# A minibinder against ribosomal protein eL18

The starting design is an 87-residue minibinder modelled against large ribosomal subunit protein eL18 from Nanoarchaeum equitans.

Target: MVKPTGPTDVNVRKLIRQLEKTKRPIFKYIAELLSKPKRRKKHFVVNLWKIEKHSNDGDTIIVPGKVLGSGELTKDVKVVALSFSQTALEKLKDKAIYLENFVEQAKDKKLPNTKILI

Starting design: SIAYYKANMAVDELLSKGLLRHEDVDAIVHALEDGIVEVRGPKGKVLIKIRFDENVELQKVIVPPNDLYSDEVLKKIRNFIIENFNQ

The binder's first strand pairs with the target's backbone at Ile116 and Ile118. Its first helix rests on target Tyr29 and Lys36, while binder Asp26, Ala27 and Arg40 gather around target His54. All structures and binding effects here are a prediction model's estimates, not measurements.

Each trial makes swaps in the template, the best binder so far.

## The paired strand

The first trial swaps histidine 30 to glycine and serine 70 to aspartate. His30 touches target Tyr29, Ile116 and Ile118; Ser70 has no lasting contact. Predicted binding is about as strong as the template's, so neither swap is kept. Gly30 retains only the backbone pairing with target Ile116, suggesting that the ring is dispensable.

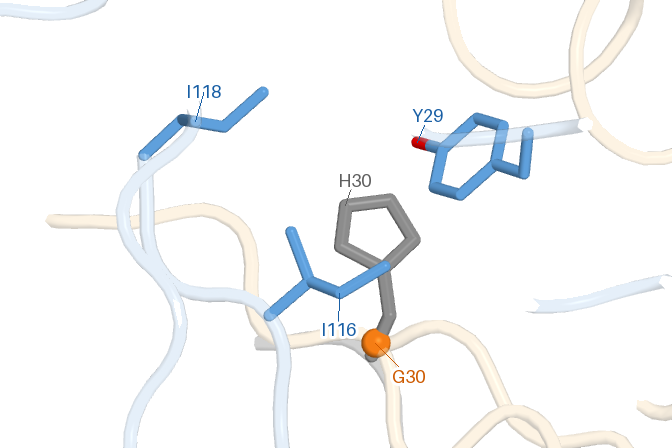
Histidine 30 to glycine beside target Tyr29, Ile116 and Ile118, with the old residue gray, the new orange and the target blue. Only one of the repeated predictions is pictured each time, with dashes for its possible hydrogen bonds; some don't hold up in repeat predictions, and the text doesn't count them.

Swapping histidine 30 to alanine removes the same ring. The outcome is a large predicted gain, and this becomes the template. Backbone pairing persists, and binder Ile28 now packs against target Ile118. A methyl group may relieve crowding while supporting a strand better than glycine does.

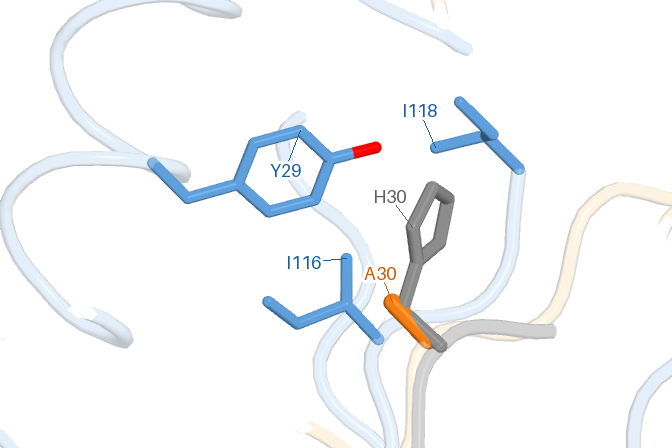
Histidine 30 to alanine beside target Tyr29, Ile116 and Ile118.

Alanine 27 to tyrosine enlarges a residue resting on target His54. Carrying it, the binder is expected to bind far worse, and the template stays. The pose changes, placing Tyr27 against target Ile26, Tyr29 and Ile116, probably because the ring cannot fit where alanine sits.

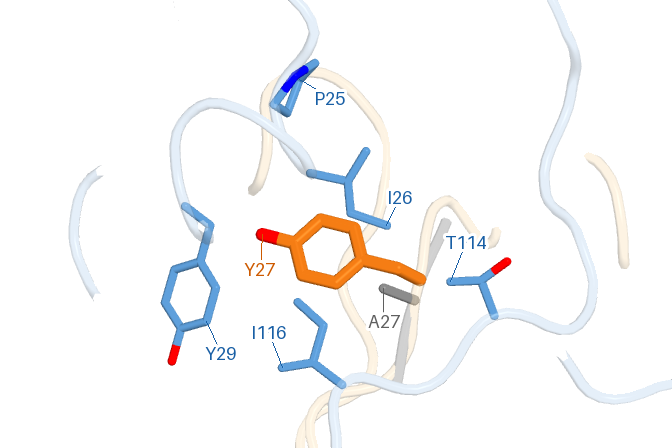
Alanine 27 to tyrosine near target Ile26, Tyr29 and Ile116, with the old binder overlaid on the new pose.

The next trial pairs aspartate 26 to glutamine with alanine 27 to tryptophan. Both old residues touch target His54, and Asp26 forms a salt bridge with target Lys53. The variant is computed to be far inferior and is dropped. No reliable pose emerges; lost charge, added bulk or both could be responsible.

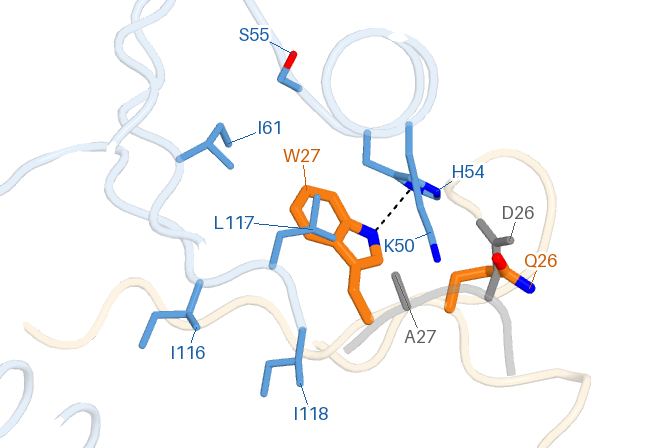
Aspartate 26 to glutamine and alanine 27 to tryptophan near target Lys50, His54 and Ile118.

## The loops and helix around the strand

Serine 1 to lysine comes with glutamate 33 to phenylalanine. Ser1 only grazes the target, while Glu33 pairs with target Arg24 and touches Leu111. Modelled binding is much stronger, making this the template. Lys1 bridges to target Glu32, Phe33 lies against target Lys110, Leu111 and Pro112, and binder Ile2 gains packing. Either swap could account for the gain.

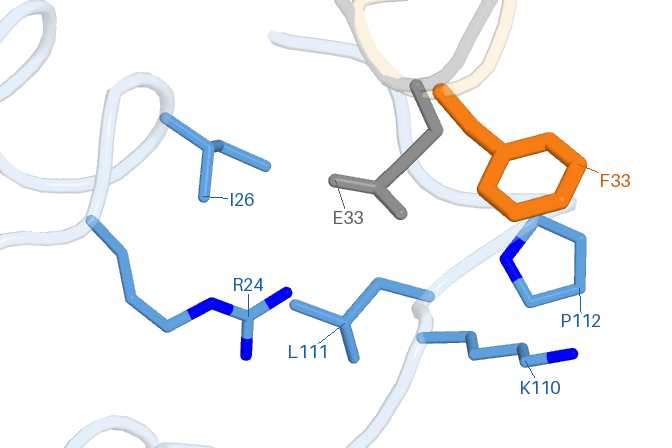
Glutamate 33 to phenylalanine among target Arg24, Lys110, Leu111 and Pro112.

Another trial combines asparagine 8 to tyrosine, aspartate 12 to glutamine, valine 29 to asparagine and arginine 40 to histidine. On the target, the first touches Tyr29, the second Lys36, and the last two His54. The result is a large predicted loss, and nothing is kept. The binder cannot be placed confidently, leaving the cause unresolved.

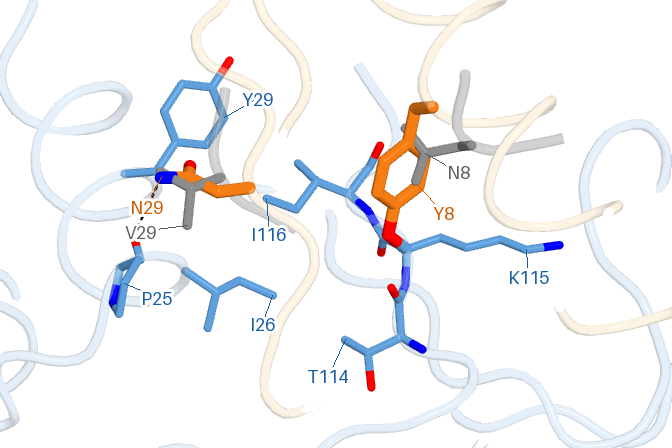
Asparagine 8 to tyrosine and valine 29 to asparagine near target Tyr29 and Lys115, with the old binder overlaid on the new pose.

Isoleucine 2 to serine changes a loop residue lying on target Pro25, Lys28 and Tyr29. With it, the binder is predicted to bind worse, so Ile2 stays. Ser2 hydrogen-bonds to target Glu32 but leaves Pro25 and Tyr29. Binder Tyr4, Asn8 and Ala30 also lose contacts, so the cost may depend on how this particular template sits.

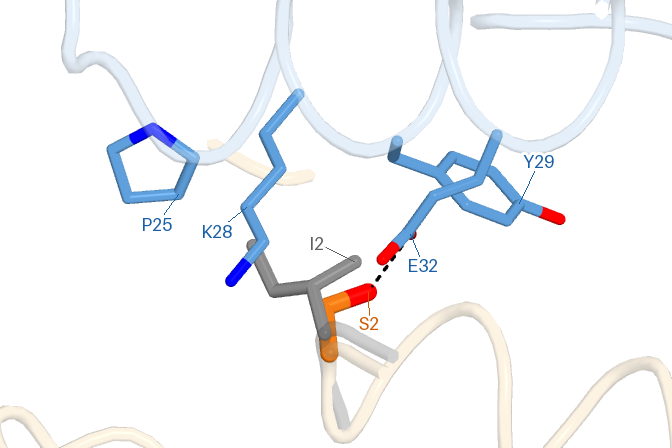
Isoleucine 2 to serine beside target Pro25, Lys28, Tyr29 and Glu32.

Aspartate 26 to tyrosine and alanine 30 to valine alter the strand's contacts with target Lys53 and His54, and with target Tyr29 and Ile116, respectively. Predicted binding is far inferior, and the template stands. There is no dependable pose, though crowding or the missing salt bridge could explain the loss.

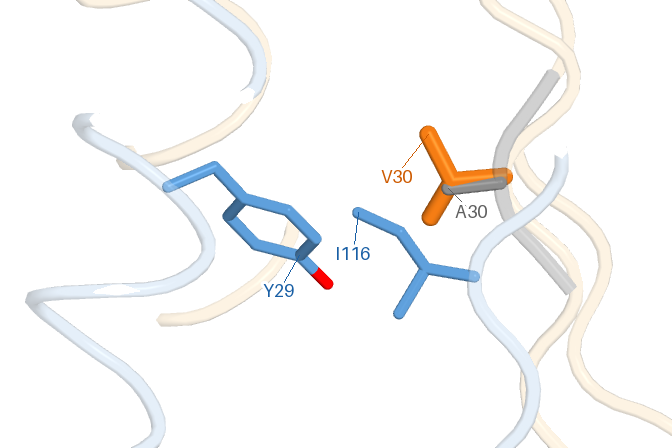
Alanine 30 to valine beside target Tyr29 and Ile116.

Next come isoleucine 2 to valine, asparagine 8 to phenylalanine, alanine 27 to tyrosine and phenylalanine 33 to aspartate. Their target partners include Pro25, Tyr29, His54 and Leu111, respectively. Computed binding is much weaker, and the set is dropped. The pose is uncertain; Tyr27 is a suspect, given its effect alone.

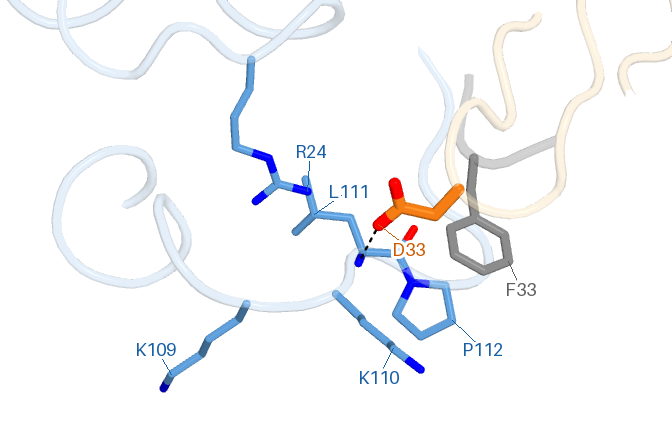
Phenylalanine 33 to aspartate near target Arg24, Lys110, Leu111 and Pro112.

Serine 16 to aspartate joins leucine 32 to valine, phenylalanine 33 to glutamate and glycine 44 to alanine. Ser16 and Gly44 make little contact, Leu32 touches target Ile26, Tyr29 and Ile116, and Phe33 covers the target's Leu111 loop. The outcome is a predicted gain, and all four enter the template. Asp16 and Glu33 form salt bridges with target Arg40 and Arg24, Val32 meets target Pro25 and Ile26, and Ala44 meets target Lys53. Charge pairing plausibly helps, but no swap is isolated.

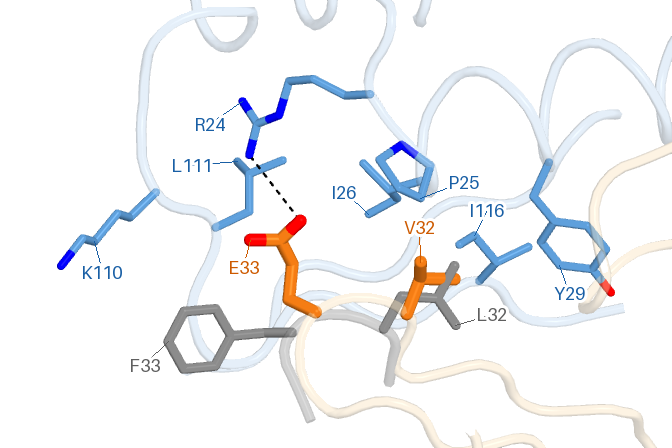
Leucine 32 to valine and phenylalanine 33 to glutamate near target Arg24, Pro25, Ile26 and Leu111.

## The helix face and the patch around target His54

Asparagine 8, alanine 27 and valine 32 each go to tyrosine, alongside arginine 40 to threonine. Asn8 now touches target Leu33 and Lys36, Val32 touches target Pro25 and Ile26, and the other two meet target His54. Carrying these, the binder is modelled to bind far worse, and none is kept. No trustworthy pose results, perhaps because the rings crowd the interface.

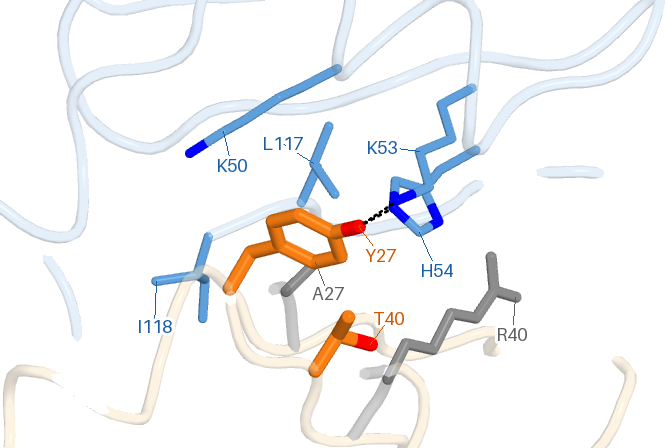
Alanine 27 to tyrosine and arginine 40 to threonine near target Lys50, Lys53 and His54.

The following trial swaps tyrosine 5 to aspartate, aspartate 12 to tyrosine, alanine 30 to tryptophan and alanine 44 to tyrosine. In that order, they touch the target at the Tyr29 helix, Lys36 and Arg40, Tyr29 and Ile116, and Lys53. The variant is expected to be far inferior and is set aside. Trp30 keeps the strand pairing, but Tyr12 loses the salt bridges, Tyr44 has no steady partner, and Asp5 sits near target Glu32. Poorer charge matching probably contributes.

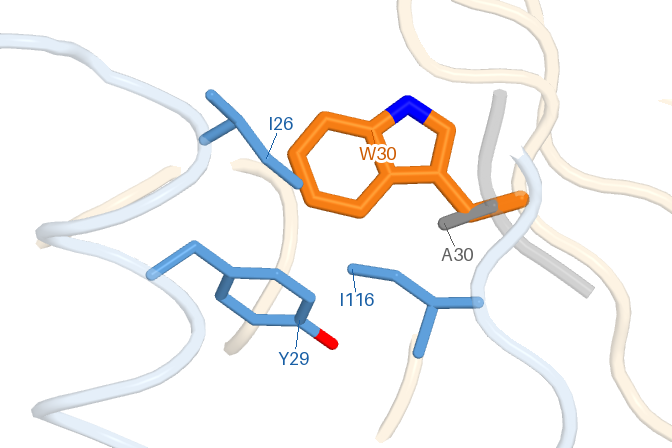
Alanine 30 to tryptophan beside target Ile26, Tyr29 and Ile116.

Isoleucine 2 to serine returns on the current template, where Ile2 touches target Pro25, Lys28, Tyr29 and Glu32. Predicted binding is about as strong as the template's, and Ile2 stays. Ser2 again hydrogen-bonds to target Glu32. Contacts gained elsewhere since the earlier trial may make the isoleucine's packing less important.

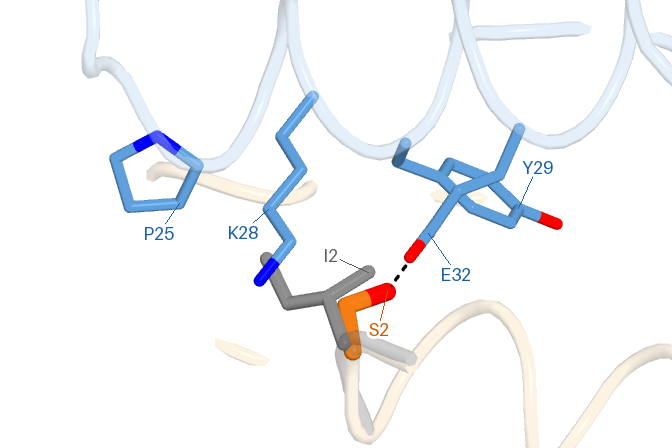
Isoleucine 2 to serine among target Pro25, Lys28, Tyr29 and Glu32.

Tyrosine 5 to isoleucine accompanies asparagine 8 to glutamate, alanine 10 to leucine and arginine 40 to leucine. Tyr5 and Asn8 share target Leu33 and Lys36, Ala10 has no regular partner, and binder Arg40 hydrogen-bonds to target His54. The outcome is a large computed loss, leaving the template unchanged. Without a reliable pose, the contacts offer no explanation.

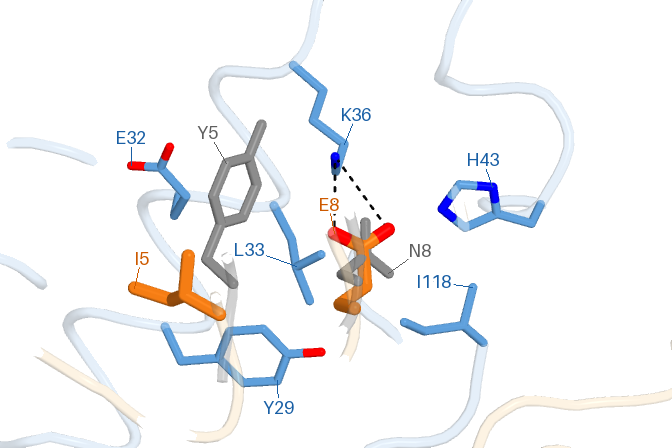
Asparagine 8 to glutamate and tyrosine 5 to isoleucine near target Tyr29, Glu32, Leu33 and Lys36.

Tyrosine 5 to arginine is tried with aspartate 12 to tyrosine, arginine 40 to leucine and alanine 44 to threonine. The first two share target Lys36; the others touch target His54 and Lys53, respectively. With these swaps, the binder is predicted to bind far worse, and they are dropped. Arg5 pairs with target Glu32, Tyr12 rests on target Leu33, Arg40 and Phe44, and Leu40 and Thr44 touch target His54. These contacts apparently cannot replace the lost aromatic packing, salt bridges and hydrogen bonds.

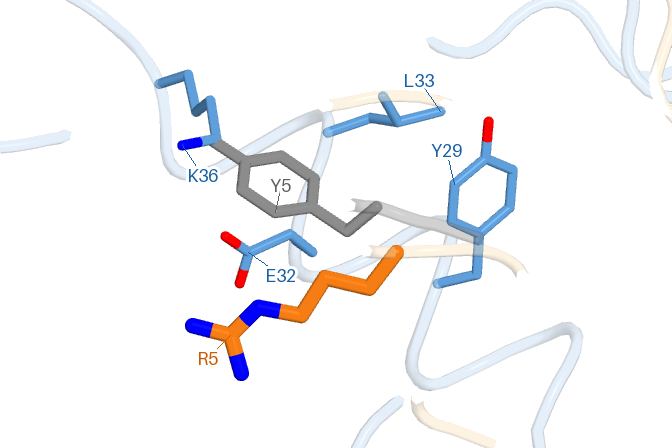
Tyrosine 5 to arginine beside target Tyr29, Glu32, Leu33 and Lys36.

## The whole interface

The best design, predicted to bind far better than the start, differs from it by Lys1, Asp16, Ala30, Val32 and Ala44.

Best design: KIAYYKANMAVDELLDKGLLRHEDVDAIVAAVEDGIVEVRGPKAKVLIKIRFDENVELQKVIVPPNDLYSDEVLKKIRNFIIENFNQ

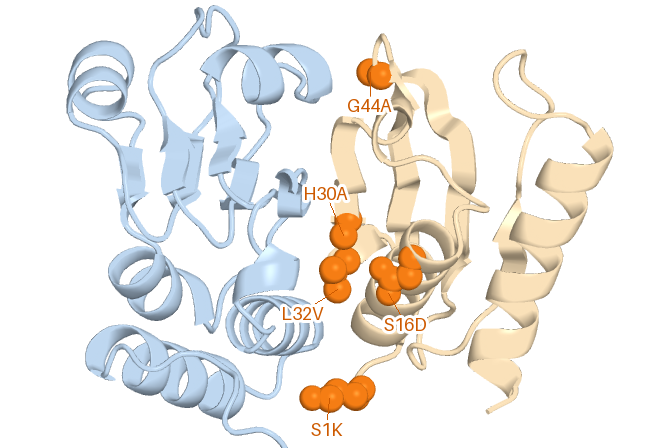
The final complex, with the target pale blue, the binder pale orange and side chains that differ from the start as orange spheres.

The predictions favor a binder strand whose positions 28 and 30 pair with target Ile118 and Ile116, with alanines at 27 and 30. Binder Tyr4 and Tyr5 cover the target's Tyr29 helix, and binder Arg40 hydrogen-bonds to target His54. Acidic side chains at binder positions 12, 16, 26 and 33 match the target's lysines and arginines.

The clearest thing to avoid is a large ring at binder position 27. Bulk at 30 and replacement of binder Tyr5, Asn8, Asp12, Asp26 or Arg40 also look unfavorable, though that evidence comes mostly from combined swaps.